# Designing a minibinder against a DUF177 domain-containing protein

An arginine stands out among the acidic and hydrophobic side chains of this site on the target, a DUF177 domain-containing protein from a Flavobacteriales bacterium. Facing it is a 64-residue minibinder with two helices.

Target sequence: MDVLKPYRIPFRGLKEGIHQFEFRLDGAFFEEFENEELIDSSFSIDLELDKKPTFLELRFDFEGEFKTECDRCMEDLTLPIEGSRDLIAKENGDMDDEDIICIGMNDTEVDLSRVFYEAIVIALPLKRAHEESDCDPEVLNDLDTYSRSDSEEMDPRWEALKKLK

Starting binder: SEIRELWRIRRDIDMIIKILKEINEEEPSEYVKEMIRRAKKLFDTVLNMIRIAKAMEEMRKLQQ

All structures here are predicted, and each verdict on binding is computed from the modelled interface rather than measured. Every variant changes binder residues in the baseline, the best design so far, and is compared with it.

## 1. Ile50Leu

What does Ile50Leu, a swap between isomers in helix 2, do?

Result: Predicted binding is about the same, so the baseline stays. The pose shifts, but either side chain rests against target Ile122.

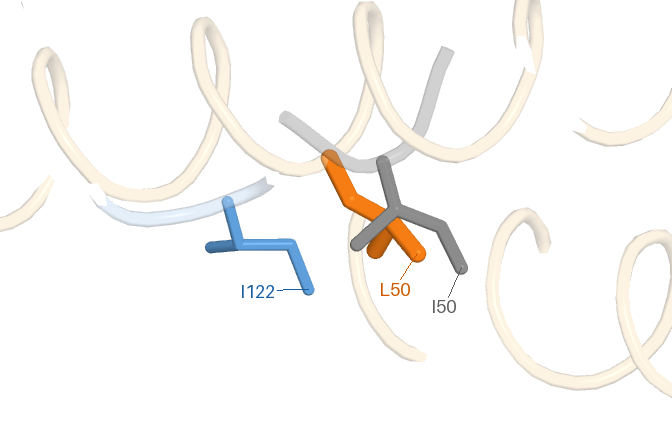
Ile50Leu beside target Ile122, with the old side chain gray, the new one orange and the target's residues blue. The close-ups each come from a single predicted structure, whose polar contacts are dashed; the text counts only contacts that most of the models share.

## 2. Arg4Tyr and Arg51Leu

What if each helix gives up an arginine, through Arg4Tyr and Arg51Leu?

Result: Predicted binding is weaker. In the baseline, Arg4 in helix 1 lies against target Asp96, while Arg51 in helix 2 touches target Ile122 and Leu124 and hydrogen-bonds to the Pro125 backbone. The variant cannot be placed reliably, and neither change can be singled out.

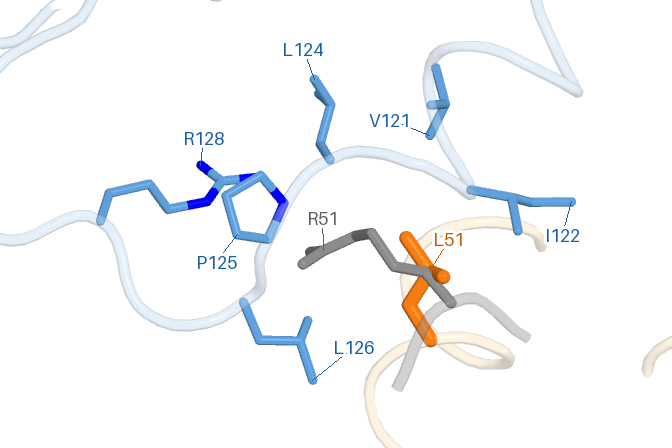
Arg51Leu with target Ile122, Leu124 and Pro125.

## 3. Ile17Ala and Arg51Val

How does Ile17Ala in helix 1 fare alongside Arg51Val?

Result: The variant is predicted to bind more weakly, and its pose is uncertain. Valine cannot supply arginine's hydrogen bond. Binder Ile17 has no steady target contact, though it might support the fold.

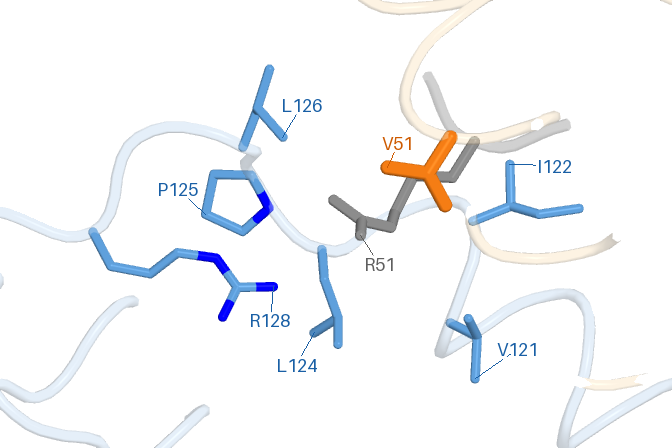
Arg51Val with target Ile122, Leu124 and Pro125.

## 4. Lys18Leu

Does removing a charge from helix 1 with Lys18Leu matter?

Result: Predicted binding is essentially unchanged, and the starting design remains the baseline. Neither side chain steadily touches the target.

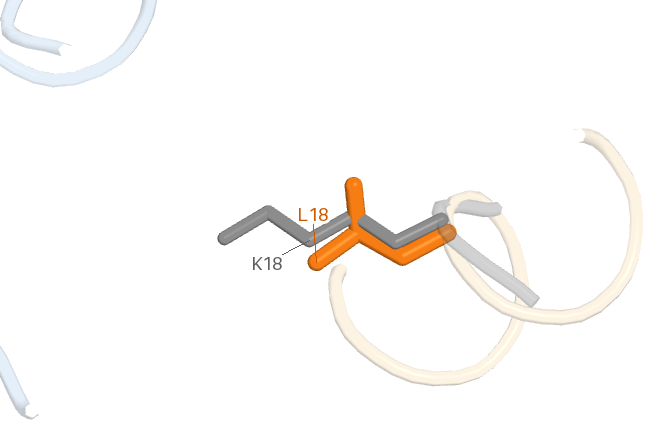
Lys18Leu, with no target residue near enough to draw.

## 5. Asp14Trp and Gln63Leu

What follows from Asp14Trp in helix 1 and Gln63Leu at the end of helix 2?

Result: Predicted binding is stronger, and both changes are kept. Asp14 forms a salt bridge with target Arg114, whereas tryptophan packs against both Arg114 and Phe33. Position 63 has no steady contact, so the broad ring is the likelier cause, though it is not tested alone. As the pose shifts, binder Met15 reaches target Met95 and binder Lys40 bonds to the target's Glu32 backbone, while polar links to target Glu98 disappear.

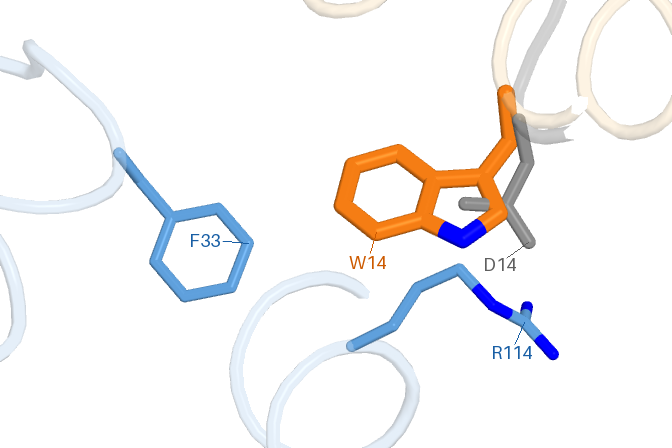
Asp14Trp with target Phe33 and Arg114.

## 6. Trp14Glu and Lys54Leu

What happens when Trp14Glu is paired with Lys54Leu in helix 2?

Result: This pair is predicted to bind more weakly. In a shifted pose, glutamate restores the salt bridge to target Arg114 but gives up Phe33. Leucine only grazes target Ile122, which the lysine lies against. Lost packing may outweigh the recovered charge pair.

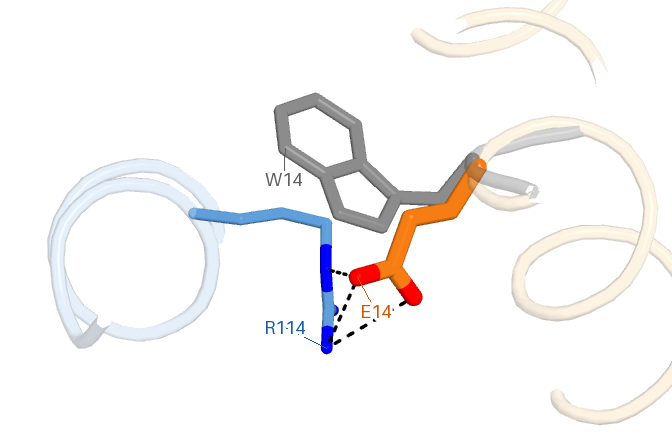
Trp14Glu with target Arg114, the old binder overlaid on the new pose.

## 7. Arg51Met

How does Arg51Met behave on its own?

Result: Predicted binding is much weaker, and no dependable pose emerges. The baseline's Arg51 touches target Ile122, Leu124 and Leu126 and hydrogen-bonds to the backbone of Leu124 and Pro125. Methionine keeps much of that bulk without those bonds, possibly a poor trade.

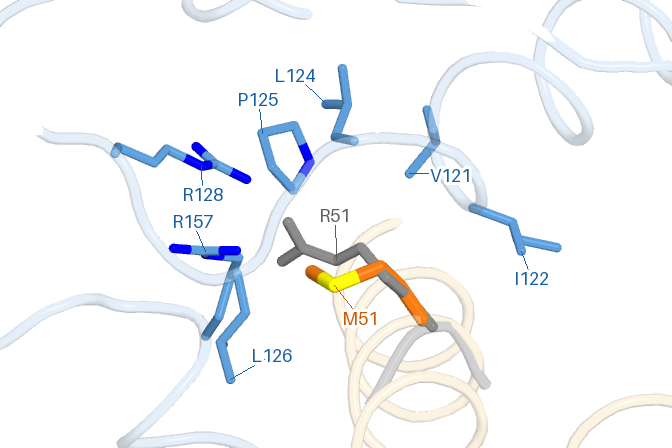
Arg51Met with target Ile122, Leu124, Pro125 and Leu126.

## 8. Leu47Tyr and Arg51Trp

What do two aromatic changes in helix 2, Leu47Tyr and Arg51Trp, bring?

Result: The variant is predicted to bind far more weakly. Binder Leu47 nestles among target Tyr117, Glu118, Val121 and Ile122. Larger rings may crowd this helix, but without a trustworthy pose that remains a guess.

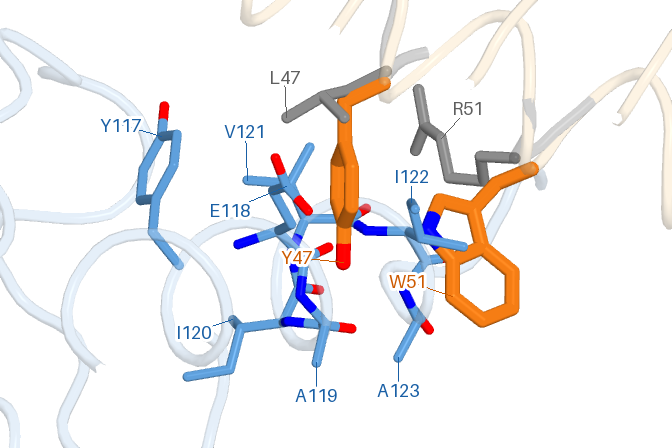
Leu47Tyr and Arg51Trp overlaid on the earlier pose, with target Tyr117, Glu118, Val121 and Ile122.

## 9. Trp14Glu and Leu47Trp

What if tryptophan moves between helices, through Trp14Glu and Leu47Trp?

Result: Predicted binding is far weaker, with the binder's placement unresolved. Plausibly, removing the ring beside target Phe33 and adding bulk beside target Val121 both hurt.

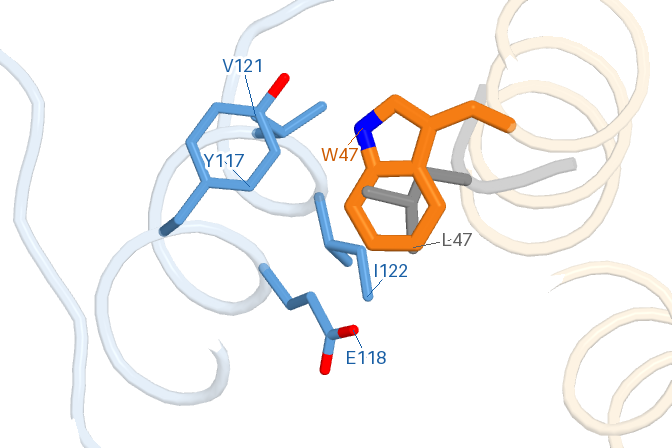
Leu47Trp with target Tyr117, Glu118, Val121 and Ile122.

## 10. Phe43His and Ala55Lys

How does the design respond to Phe43His and Ala55Lys in helix 2?

Result: It is predicted to bind more tightly, and both changes enter the baseline. Histidine loses phenylalanine's contact with target Arg114 but stays against Tyr117 and Glu118, adding a hydrogen bond to the latter. Lys55, like alanine, touches target Leu126, and binder Lys54 regains its salt bridge to target Glu98. A polar ring may suit its acidic neighbour, though either change could be responsible.

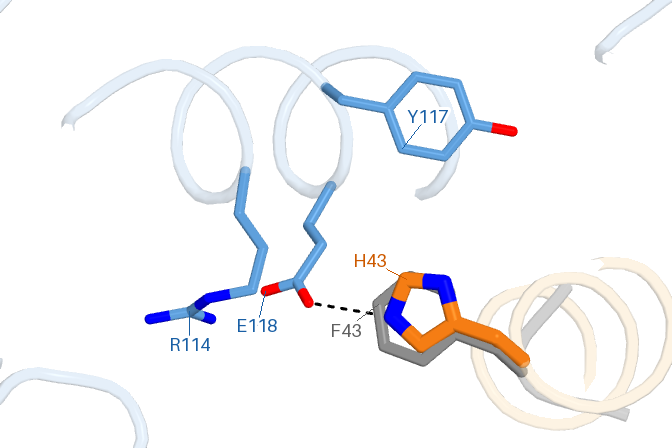
Phe43His with target Arg114, Tyr117 and Glu118.

## 11. Arg51Ala

What comes of trimming a side chain to a methyl group with Arg51Ala?

Result: Predicted binding is stronger, so alanine is carried forward. It touches only target Ile122, and neighbouring binder Ile52 now reaches target Leu126. A backbone hydrogen bond goes, but so does a positive charge near target Arg128. Charge removal alone seems insufficient, given the earlier uncharged replacements. Small size may matter, although the baseline has also changed since then.

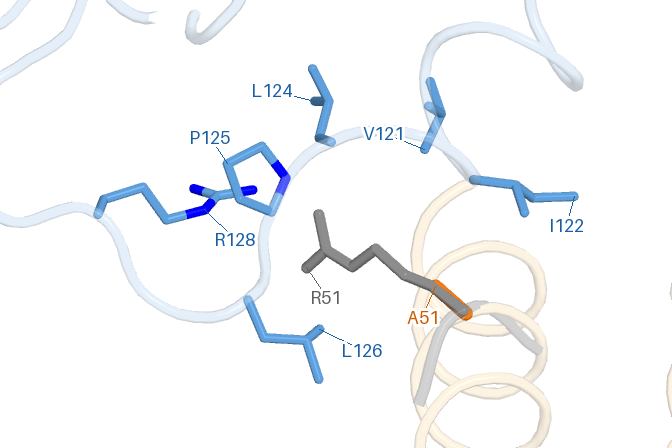
Arg51Ala with target Ile122, Leu126 and Arg128.

## 12. Arg4His and Trp14Met

Where do Arg4His and Trp14Met, both in helix 1, lead?

Result: They lead to weaker predicted binding. Arg4 forms a salt bridge with target Asp94 and touches Asp96, whereas histidine finds no steady partner. Methionine retains target Arg114 but misses Phe33. Either loss could account for the decline.

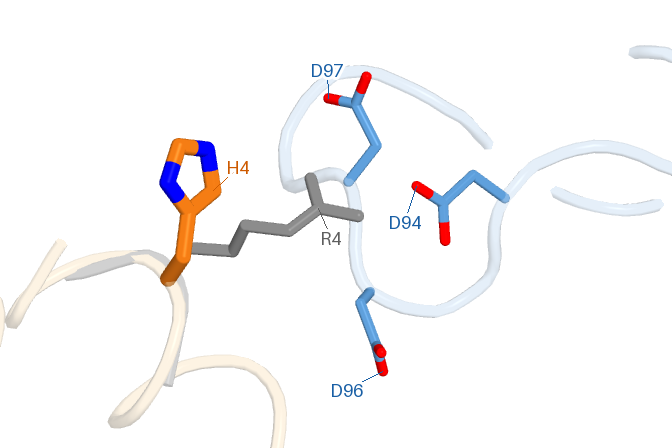
Arg4His with target Asp94, Asp96 and Asp97.

## 13. Arg11Glu

What does a charge reversal in helix 1, Arg11Glu, do?

Result: The variant is predicted to bind more tightly and becomes the baseline. Position 11 stays against target Met95 but switches its salt bridge from target Asp96 to Arg114. Glutamate may give that arginine the acidic partner it lost when binder Asp14 was replaced. Binder His43 meanwhile loses touch with target Tyr117.

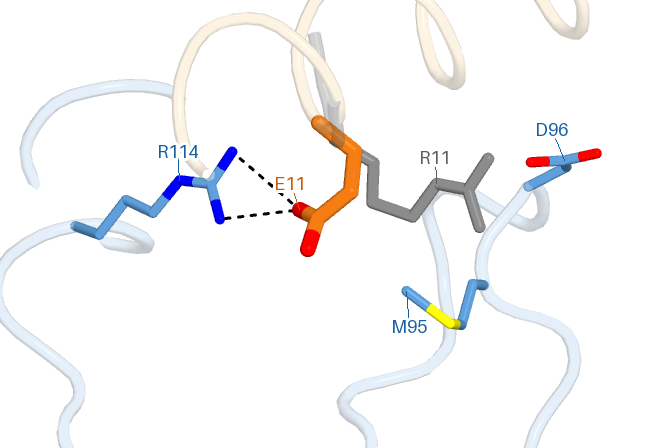
Arg11Glu with target Met95, Asp96 and Arg114.

## 14. Lys41Arg and Ala51Met

How do Lys41Arg and Ala51Met in helix 2 compare with the baseline?

Result: Predicted binding is weaker. Position 41 has no steady contact either way, while methionine keeps target Ile122 and adds Leu126. These contacts do not explain the decline, though it fits a preference for alanine at 51.

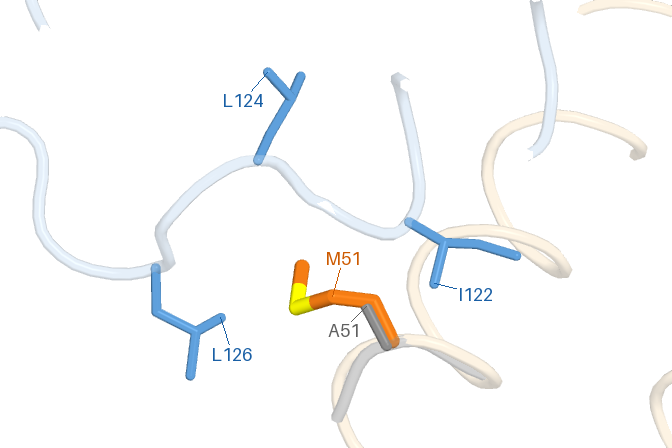
Ala51Met with target Ile122, Leu124 and Leu126.

## 15. Lys40Ile and Leu47Val

What about two beta-branched residues in helix 2, from Lys40Ile and Leu47Val?

Result: This variant is predicted to bind much more weakly and has no reliable pose. Isoleucine cannot reproduce Lys40's salt bridge to target Glu34 or its bond to the Glu32 backbone. Valine may underfill leucine's space, and both changes may destabilize the helix.

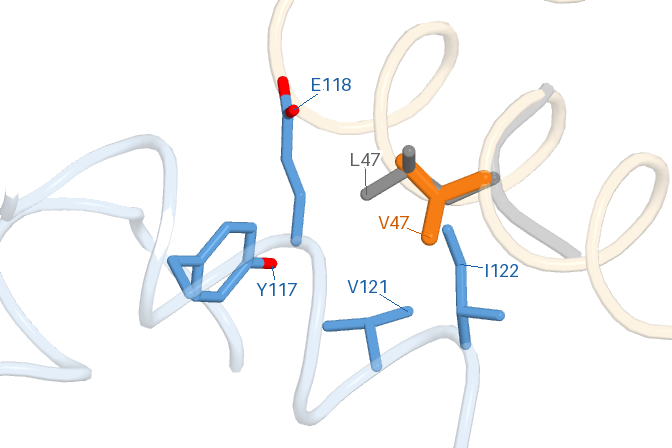
Leu47Val overlaid on the earlier pose, with target Tyr117, Glu118, Val121 and Ile122.

## 16. Arg4Phe

What is the effect of Arg4Phe alone?

Result: Predicted binding is far weaker, and the docking becomes uncertain. Phenylalanine cannot replace the salt bridge to target Asp94. Together with the tyrosine and histidine variants, this suggests that the acidic loop favors a positive partner here.

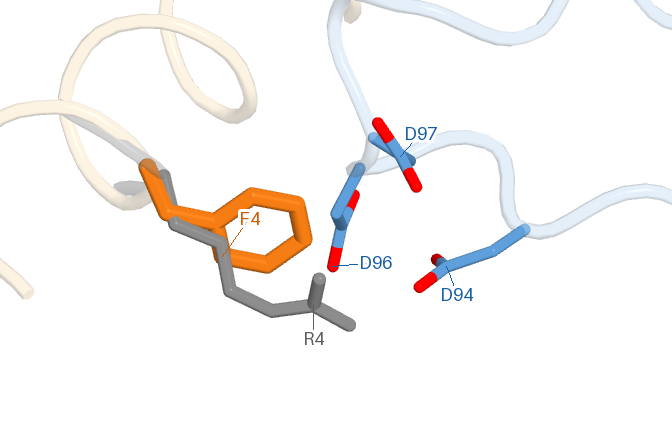
Arg4Phe overlaid on the earlier pose, with target Asp94, Asp96 and Asp97.

## 17. Arg10Ser and Asp44Ser

What if each helix receives a serine, through Arg10Ser and Asp44Ser?

Result: Predicted binding stays about level, and the baseline is retained. Position 10 loses its salt bridge to target Glu118 but also sheds a like charge near target Arg114, effects that may cancel. Ser44 preserves the hydrogen bond to target Tyr117. Elsewhere, packing is both gained and lost, and binder Lys40's salt bridge to target Glu34 breaks.

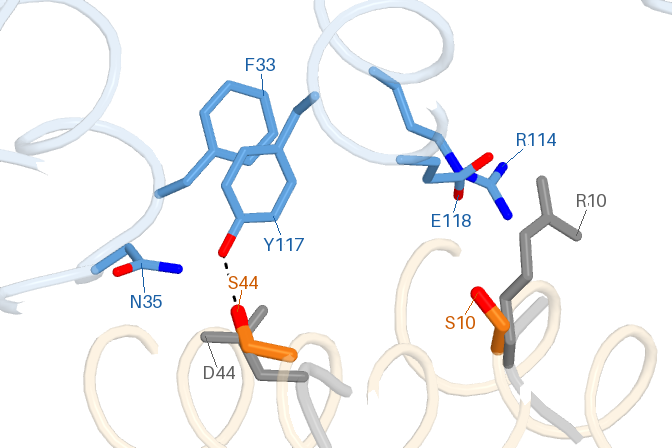
Arg10Ser and Asp44Ser with target Arg114, Tyr117 and Glu118.

## What this target wants

The best design is variant 13, predicted to bind far more tightly than the start. It carries Arg11Glu, Asp14Trp, Phe43His, Arg51Ala, Ala55Lys and Gln63Leu.

Final binder: SEIRELWRIREDIWMIIKILKEINEEEPSEYVKEMIRRAKKLHDTVLNMIAIAKKMEEMRKLLQ

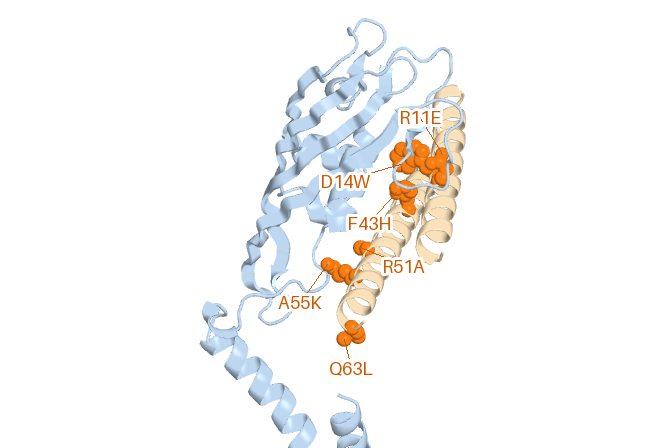
The final complex, with the target pale blue, the binder pale orange and side chains that differ from the start as orange spheres.

On helix 1, the predictions favor arginine at 4 for the target's Asp94 and Asp96, glutamate at 11 for its Arg114, and tryptophan at 14 spanning its Phe33 and Arg114.

On helix 2, they favor leucine at 47 against the target helix from Tyr117 to Ile122, an aliphatic residue at 50 and alanine at 51. Around these, binder Lys40, His43, Asp44 and Lys54 make polar links to target Glu34, Glu118, Tyr117 and Glu98 respectively, though none is tested alone.

The predictions argue against aromatic residues at 4 and hydrophobic residues larger than alanine at 51. Replacing Trp14 or Leu47 also looks unfavorable, although that evidence comes only from paired changes.